Substitutions in a minibinder against a DUF427 domain-containing protein

The target was a DUF427 domain-containing protein with this sequence: MARITIRKAEGTWTVRAGGAVLAESRNALELTEGDYPFVIYFPRADIAMAFLDETEQFSHCPYKGDARYFSIITKSQTLENAAWSYESPKPDVAEIKDHIAFYATESVTVERV

The starting design was an 89-residue minibinder: QELTEEEVEEIFHPDLMAQVLRGALEVEELSPAEVAAAAERLLAIIREVGGPFIADIYEQIYRAASPTQQQNFVAFHKQRVEEARARKQ

Backbone model:
Amino acid sequence: MARITIRKAEGTWTVRAGGAVLAESRNALELTEGDYPFVIYFPRADIAMAFLDETEQFSHCPYKGDARYFSIITKSQTLENAAWSYESPKPDVAEIKDHIAFYATESVTVERV
Amino acid sequence: QELTEEEVEEIFHPDLMAQVLRGALEVEELSPAEVAAAAERLLAIIREVGGPFIADIYEQIYRAASPTQQQNFVAFHKQRVEEARARKQ
């Protein structure tokens, strides 16, 4: 079993898509599973939700629960199902409730500032 | 040799896909042509065995990824498929 660790992400983190700043938070969470690179989870309150459209896509993680997905909608592009959230996370990862994480692809930058 | 639905779900776990994009992993180096060919073969496995929503997520991530991310992403998943097939022998 991969060990899951959640802790406050140090510093201020941002999500950008093209020229749009989708999120900026001093309260983001860093989730680490085993030896894999971390994922940053942003509190919904720190996200510009107008850029996100919830979709009908879902997935299941045996360790975290059921994920819901969002597309990123900017002026220039739509990035389908580029963000996800666990709305009813399992007890061991309850801290990520009401947080959204983003795929760090070519068009989406997730970084500490 | 044929993967089960459960094995495909474990190999192509969407959260793991995000983690692979974020960092450097020890993976085989593939040429651009090898990446494209392997990506198509992996997508076929996912769609046939894992179903359309996992396949859509895989394809959406692959298309959005940079060329370097695509190489790492494809090489990683190819290795996981090979490992799973080896366990069945």

The site spanned strands and loops of the target. It offered aromatic surfaces, including Y69, W84 and Y103, a loop running through Y36, P37 and F38, and charged side chains such as E33 and K64. In the starting model, the binder's helix 2 placed D15 against target K64 and Y86, and A18 against target W84 and Y103. The following binder loop lay along target Y36 to V39, while helix 4 reached from target Q57 to E106.

All structures and outcomes here came from computed predictions, not from measurements. Each mutant was built on the best design so far, called the reference, and compared with it. Substitutions always refer to the binder.

The interaction made by the D15Q, L25K and I61P mutant was predicted to lose much of its strength against the starting reference. Binder D15 had formed a salt bridge with target K64 and a hydrogen bond with Y86, while binder L25 and I61 had rested on target P37 and Y103, respectively. The mutant could not be placed reliably on the target. Losing the negative charge or putting proline inside helix 4 could each have been harmful, but their effects were not separated. The mutant was discarded.

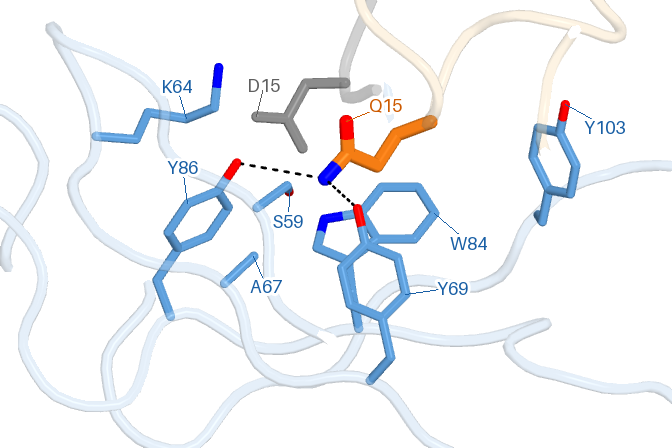
D15Q is shown with target K64, W84 and Y86, with the old side chain in gray, the new one in orange and target residues in blue. Dashes in these pictures mark polar contacts in a single prediction; the discussion ignores those that don't recur across predictions.

Versus the reference, R22F was predicted to bind better. The arginine in this binder loop had lain against target P37 and F38 and hydrogen-bonded to the F38 backbone. Phenylalanine gave up that bond but kept both packing partners, and new hydrogen bonds appeared elsewhere, to the backbone of target H60 and E106. An aromatic ring probably suited this nonpolar patch because it could cover the surface without pulling a charge out of water. R22F was carried forward.

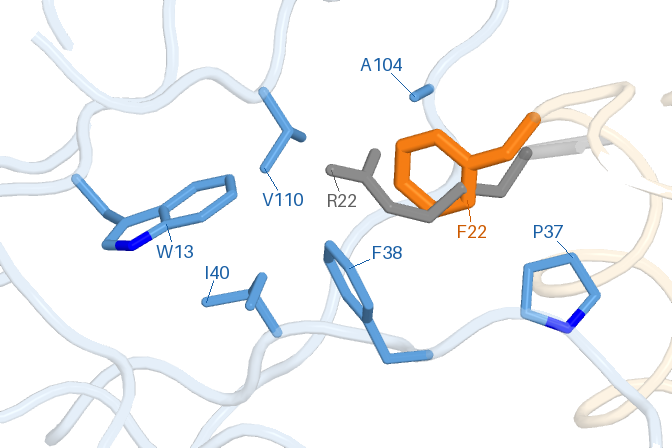
R22F is shown with target W13, P37, F38, I40 and V110.

For the H13S, L21N and A65L mutant, predicted affinity rose relative to the reference. All three positions lay in binder loops. S13 stayed against target C61 but lost histidine's hydrogen bond to the H60 backbone, N21 gave up leucine's contact with target Y103, and L65 only grazed target E106. Meanwhile, binder E9, E10 and P14 gained contacts with target H60, Y63 and Y69, respectively, although P14 and D15 lost some others. The benefit may have come from a resettling of the interface, with no single substitution clearly responsible. This mutant became the reference.

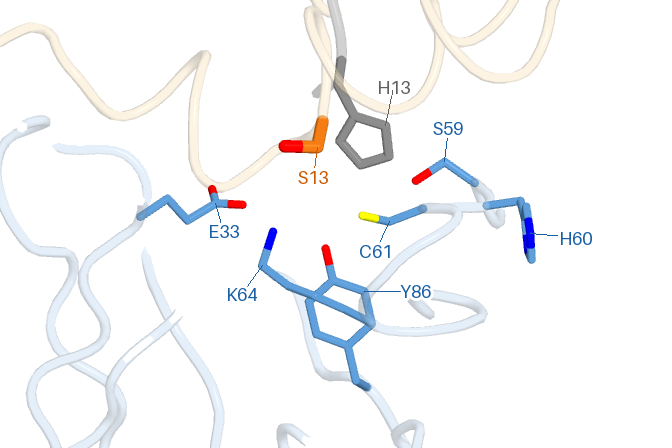
H13S is shown with target H60, C61 and K64.

E6P rendered the binder, by prediction, far less potent at binding the target. Both glutamate and proline at this helix 1 position touched target P62. Elsewhere, binder Q19 lost a hydrogen bond to the target P37 backbone, binder F53 left target F58, and binder I61 met target A82. These changes did not readily explain so large a drop. Proline lacks a backbone amide hydrogen and may have disturbed the helix. E6 was retained.

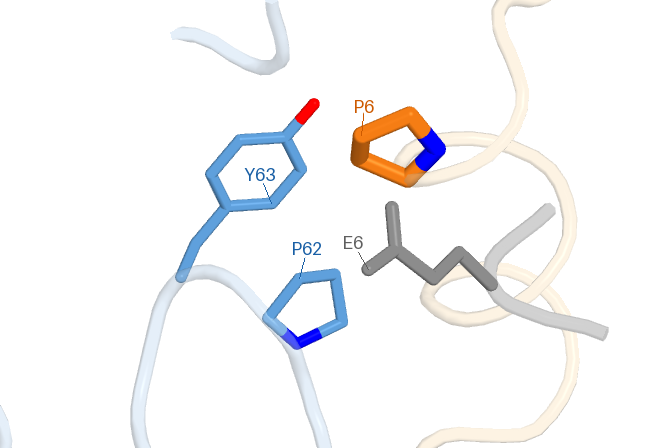
E6P is shown with target P62 and Y63.

The computed verdict on E9Q, S66H and R80W was greatly reduced binding. In helix 5, binder R80 had both packed against target Y36 and hydrogen-bonded to it, whereas tryptophan kept only the packing. Binder position 9 moved from target H60 to P62, and position 66 remained at the fringe of target E106. Binder L16, Q19 and L25 also lost interactions with target Y36 or P37, while other contacts formed nearby. The bulky indole may have unsettled the fit around that target loop, though it was not tested alone. The reference stood.

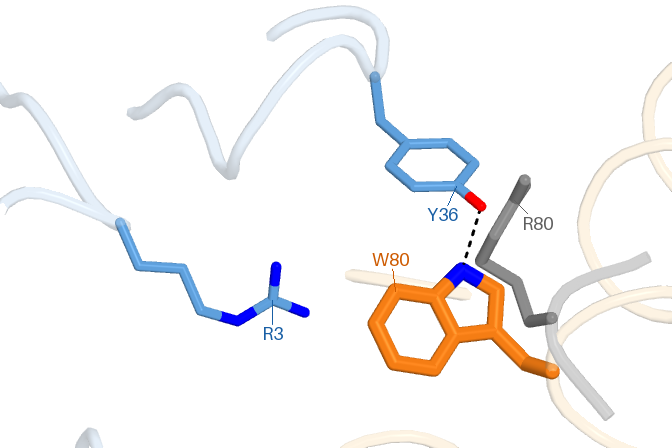
R80W is shown with target R3 and Y36.

With P14F, Q60Y and R80I, the modelled interaction lost a great deal of strength. Binder P14 had nestled among target Y69, W84 and Y103, while binder Q60 and R80 had hydrogen-bonded to the target's E80 backbone and Y36. No dependable bound arrangement emerged for the mutant. A phenyl ring may have been too large for the space that proline filled, although the other substitutions could also have contributed. None was kept.

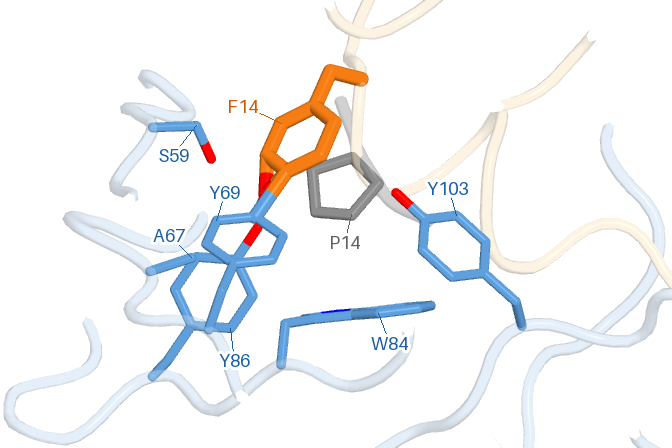
P14F is shown with target Y69, W84 and Y103.

Compared with the reference, the D15S, F53S and F76A mutant was expected to bind far worse. Binder D15 had hydrogen-bonded to target Y41 and Y86 and paired with the charge of K64. Binder F53 had covered target Q57, F58, Y69 and N81, and binder F76 had touched target Y36. The mutant's position was too uncertain to assign new contacts. Removing a charged anchor and two aromatic rings together plausibly left too little to hold it, and the reference was unchanged.

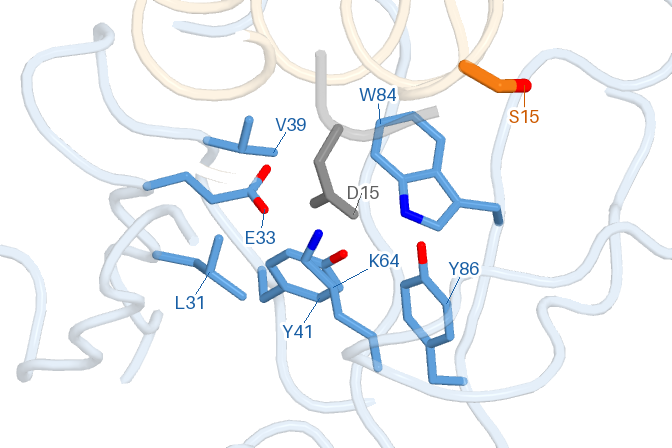
D15S is shown with target Y41, K64 and Y86, with the mutant laid onto the earlier design's pose.

For the D15K, F53L and R80L mutant, computed affinity fell steeply. Again, the model found no convincing placement. In the reference arrangement, lysine at binder position 15 would have faced the positive charge of target K64, and nearby target E33 evidently did not rescue the mutant. The leucines stayed able to pack, but lacked F53's ring and R80's capacity to hydrogen-bond to target Y36. Charge reversal was a likely, though unisolated, cause. The mutant was dropped.

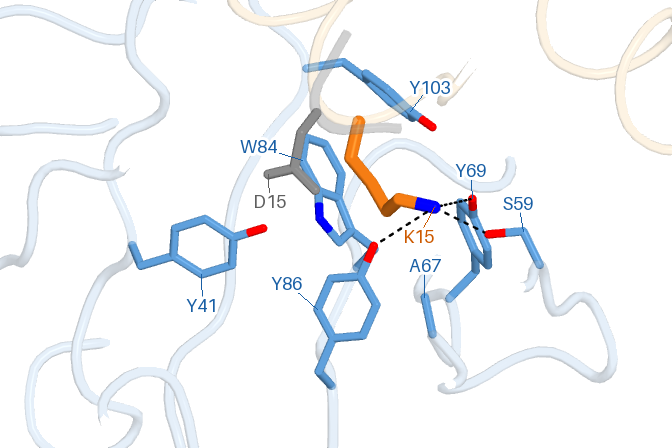
D15K is shown with target Y41, W84 and Y86.

Together, L16M, I57Q and R85L were predicted to make the binder more potent at binding the target. In helix 4, binder position 57 exchanged packing against target Y103 for a hydrogen bond to the target N81 backbone. Binder M16 touched target Y36 as leucine had, and position 85 made no lasting contact in either form. Glutamine's amide suits an accessible stretch of backbone, making that bond an attractive explanation, but the gain belonged to the set. All three entered the reference.

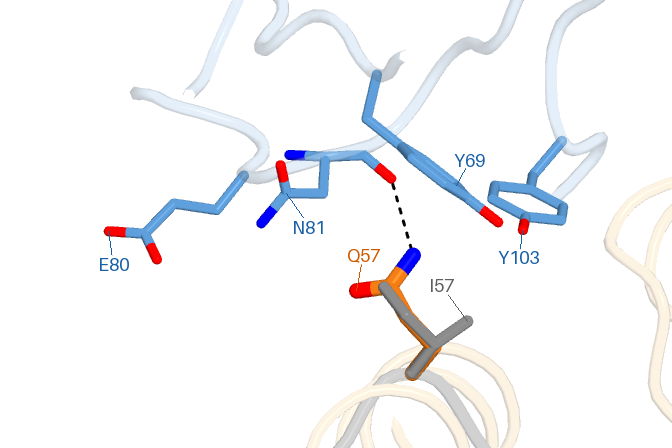
I57Q is shown with target Y69, E80, N81 and Y103.

The predicted verdict on I54L and N72Q was improved binding. Neither original residue had held a steady contact with the target. Afterwards, L54 in helix 4 just brushed target S59, and Q72 in helix 5 still had no partner. However, binder N21 gained a hydrogen bond to the target F102 backbone. Direct contacts explained little here, so the effect may have passed through the packing of the binder's own helices. Both substitutions were kept.

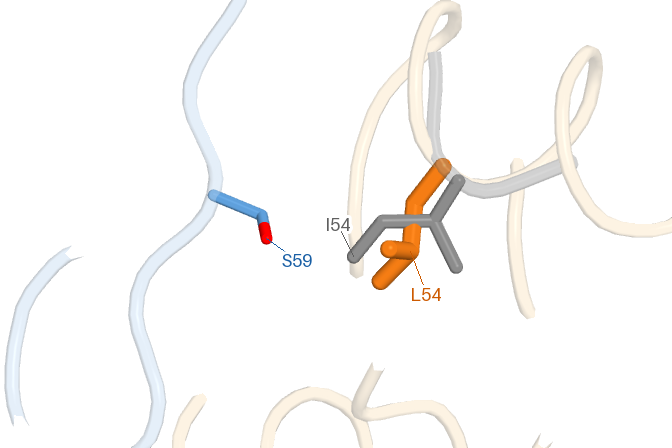
I54L is shown with target S59.

The interaction made by the F53D, Y58F and I61R mutant kept roughly the predicted strength of the reference. All three changes lay in helix 4. Binder D53 lost the ring's contacts with target Q57, F58, Y69 and N81, binder position 58 stayed out of contact, and binder R61 still leaned on target Y103, presumably through its long stem. Binder Q57 switched its hydrogen bond from the backbone of target N81 to that of target F58. Despite its broad contacts, F53 was thus replaceable in this combination, perhaps through compensation. With no clear gain, the reference stayed.

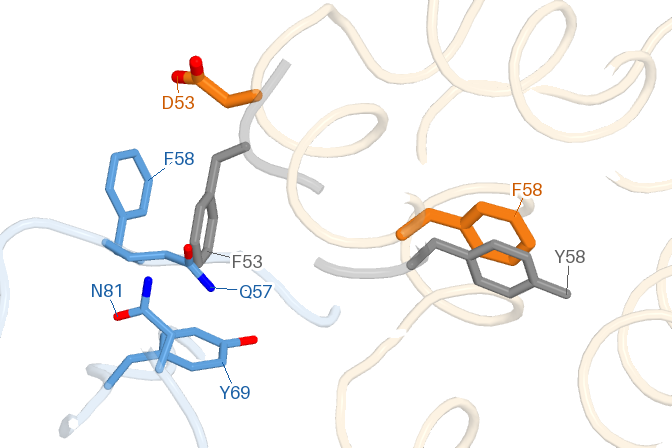
F53D and Y58F are shown with target Q57, F58, Y69 and N81.

Versus the reference, the A18D and N21E mutant bound far worse in the prediction. Binder A18 had fitted against target W84 and Y103. Aspartate kept the W84 contact and found a hydrogen bond to the target A104 backbone. Binder N21 had bonded to the backbone of target F102 and A104, whereas glutamate moved to target P37 and F38, and binder F22 lost its hold on target W13 and F38. Burying charge beside aromatic rings and displacing F22 probably outweighed the new bond. Neither substitution was kept.

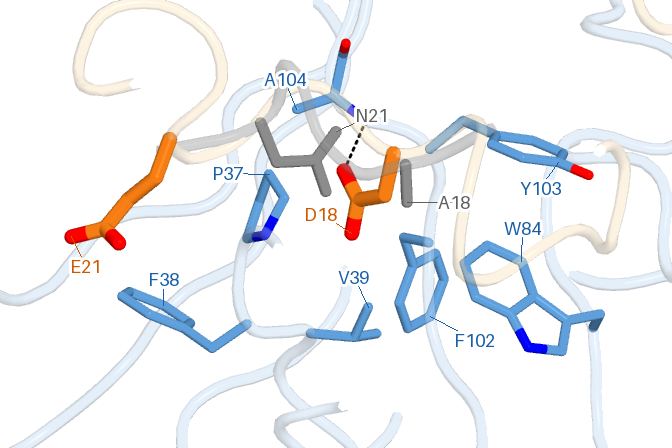
A18D and N21E are shown with target P37, F38, W84, F102, Y103 and A104.

For the Q19S and I61L mutant, modelled affinity stayed about level. The shorter serine lost glutamine's hydrogen bond to the target P37 backbone and scarcely reached that residue, while leucine preserved the contact with target Y103. The Q19 bond therefore seemed to contribute little, as often happens when water can satisfy the same groups. The reference was retained.

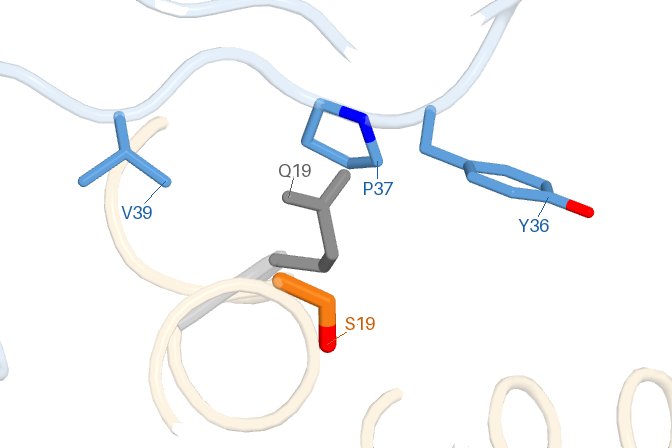
Q19S is shown with target Y36, P37 and V39.

D15I with F22I was expected to leave the binder much less potent at binding the target. Binder I15 still touched target W84 but lost the salt bridge to K64 and the hydrogen bonds to Y41 and Y86. Binder F22 had been seated among target W13, F38, I40 and V110, whereas I22 made no stable contact, and the binder shifted on the target. Isoleucine apparently supplied neither the polarity needed at one position nor the reach needed at the other, though the costs could not be apportioned. The mutant was set aside.

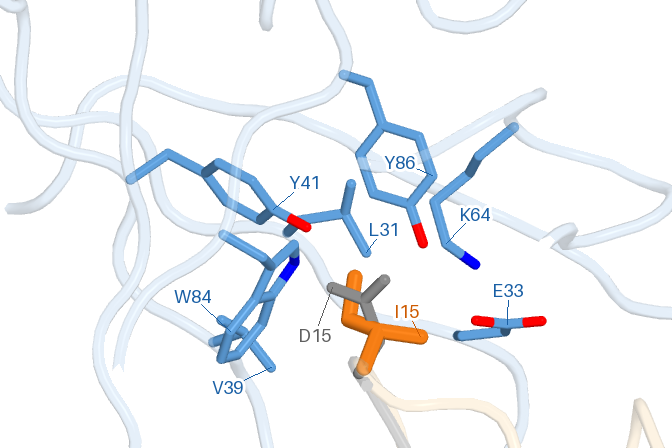
D15I is shown with target Y41, K64, W84 and Y86.

The modelled verdict on P14I, A18L and S66T was sharply reduced binding. Binder P14 and A18 had both sat against target W84 and Y103. The mutant adopted a different orientation, with I14 and L18 only skimming the area around target S59, and T66 losing serine's marginal contact with target E106. The larger side chains probably kept helix 2 from seating closely, even though they were nonpolar. The reference stood.

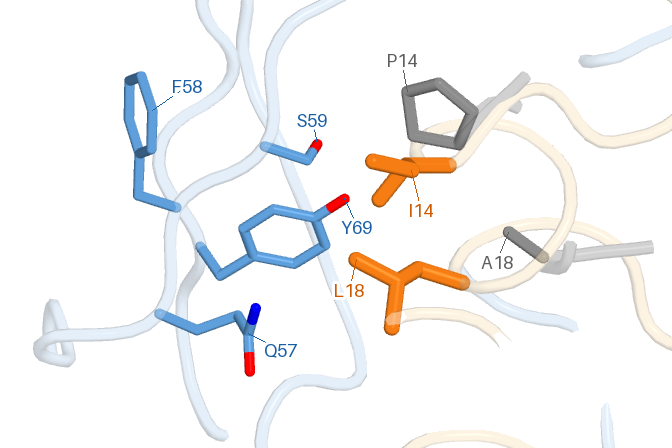
P14I and A18L are shown with target Q57, F58, S59 and Y69, with the old binder laid onto the new pose.

With E9L, P14F and I61W, the interaction was computed to lose much of its strength. Binder E9 had touched target H60, and binder P14 and I61 had shared target Y103. The mutant gave no trustworthy complex. Crowding around Y103 was a reasonable inference, consistent with the earlier enlargements of position 14, although that position was never changed alone. These substitutions were not kept.

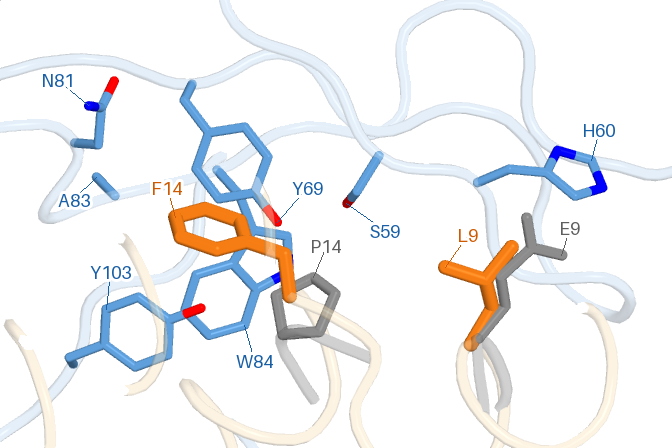
P14F and E9L are shown with target H60, Y69, W84 and Y103, with the mutant laid onto the earlier design's pose.

Against the reference, the Q19L, F22M and F53D mutant was predicted to bind far worse. Binder L19 lay against target Y36 and P37 without glutamine's hydrogen bond, M22 failed to hold the patch that phenylalanine had covered, and D53 hardly reached target Q57. Binder N21 also lost its bond to the target F102 backbone. Because F53D and another change at position 19 had been tolerated, suspicion fell mainly on F22M, without proof. The mutant was discarded.

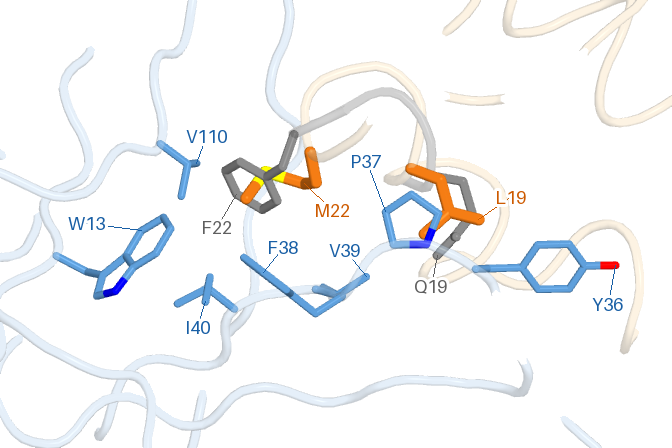
F22M and Q19L are shown with target W13, Y36, P37, F38, I40 and V110.

The best design overall was the reference established by I54L and N72Q, which also carried H13S, L16M, L21N, R22F, I57Q, A65L and R85L. It was predicted to bind far better than the starting design, with a confidently modelled interface.

Its sequence was: QELTEEEVEEIFSPDMMAQVNFGALEVEELSPAEVAAAAERLLAIIREVGGPFLADQYEQIYRALSPTQQQQFVAFHKQRVEEALARKQ

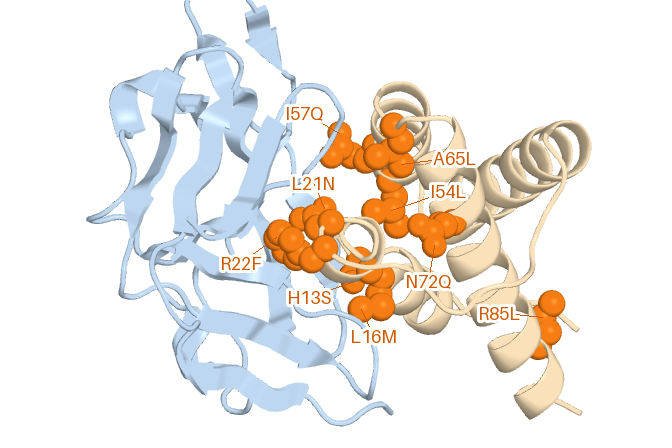
The whole final complex is shown with the target in pale blue, the binder in pale orange and the side chains that differ from the start as orange spheres.

Taken together, the predictions favored a binder with compact residues, P14 and A18, against target W84 and Y103, and an aspartate at position 15 to engage target K64, Y41 and Y86. Every mutant that altered one of these fared far worse, though always alongside other changes. The clearest individual gain came from phenylalanine at binder position 22, which ended up on the nonpolar patch of target W13, F38, I40 and V110. Around this core, the favored design used amide side chains, binder N21 and Q57, to reach the target backbone at F102, A104 and N81, and kept binder F76 and R80 against target Y36.

Binder positions 19, 53 and 61 allowed more freedom in some combinations, with isoleucine, leucine or arginine at 61 all able to meet target Y103. The predictions argued against proline at binder position 6, added bulk at 14 or 18, loss or reversal of the charge at 15, paired acidic residues at 18 and 21, and trading the ring at 22 for isoleucine or methionine.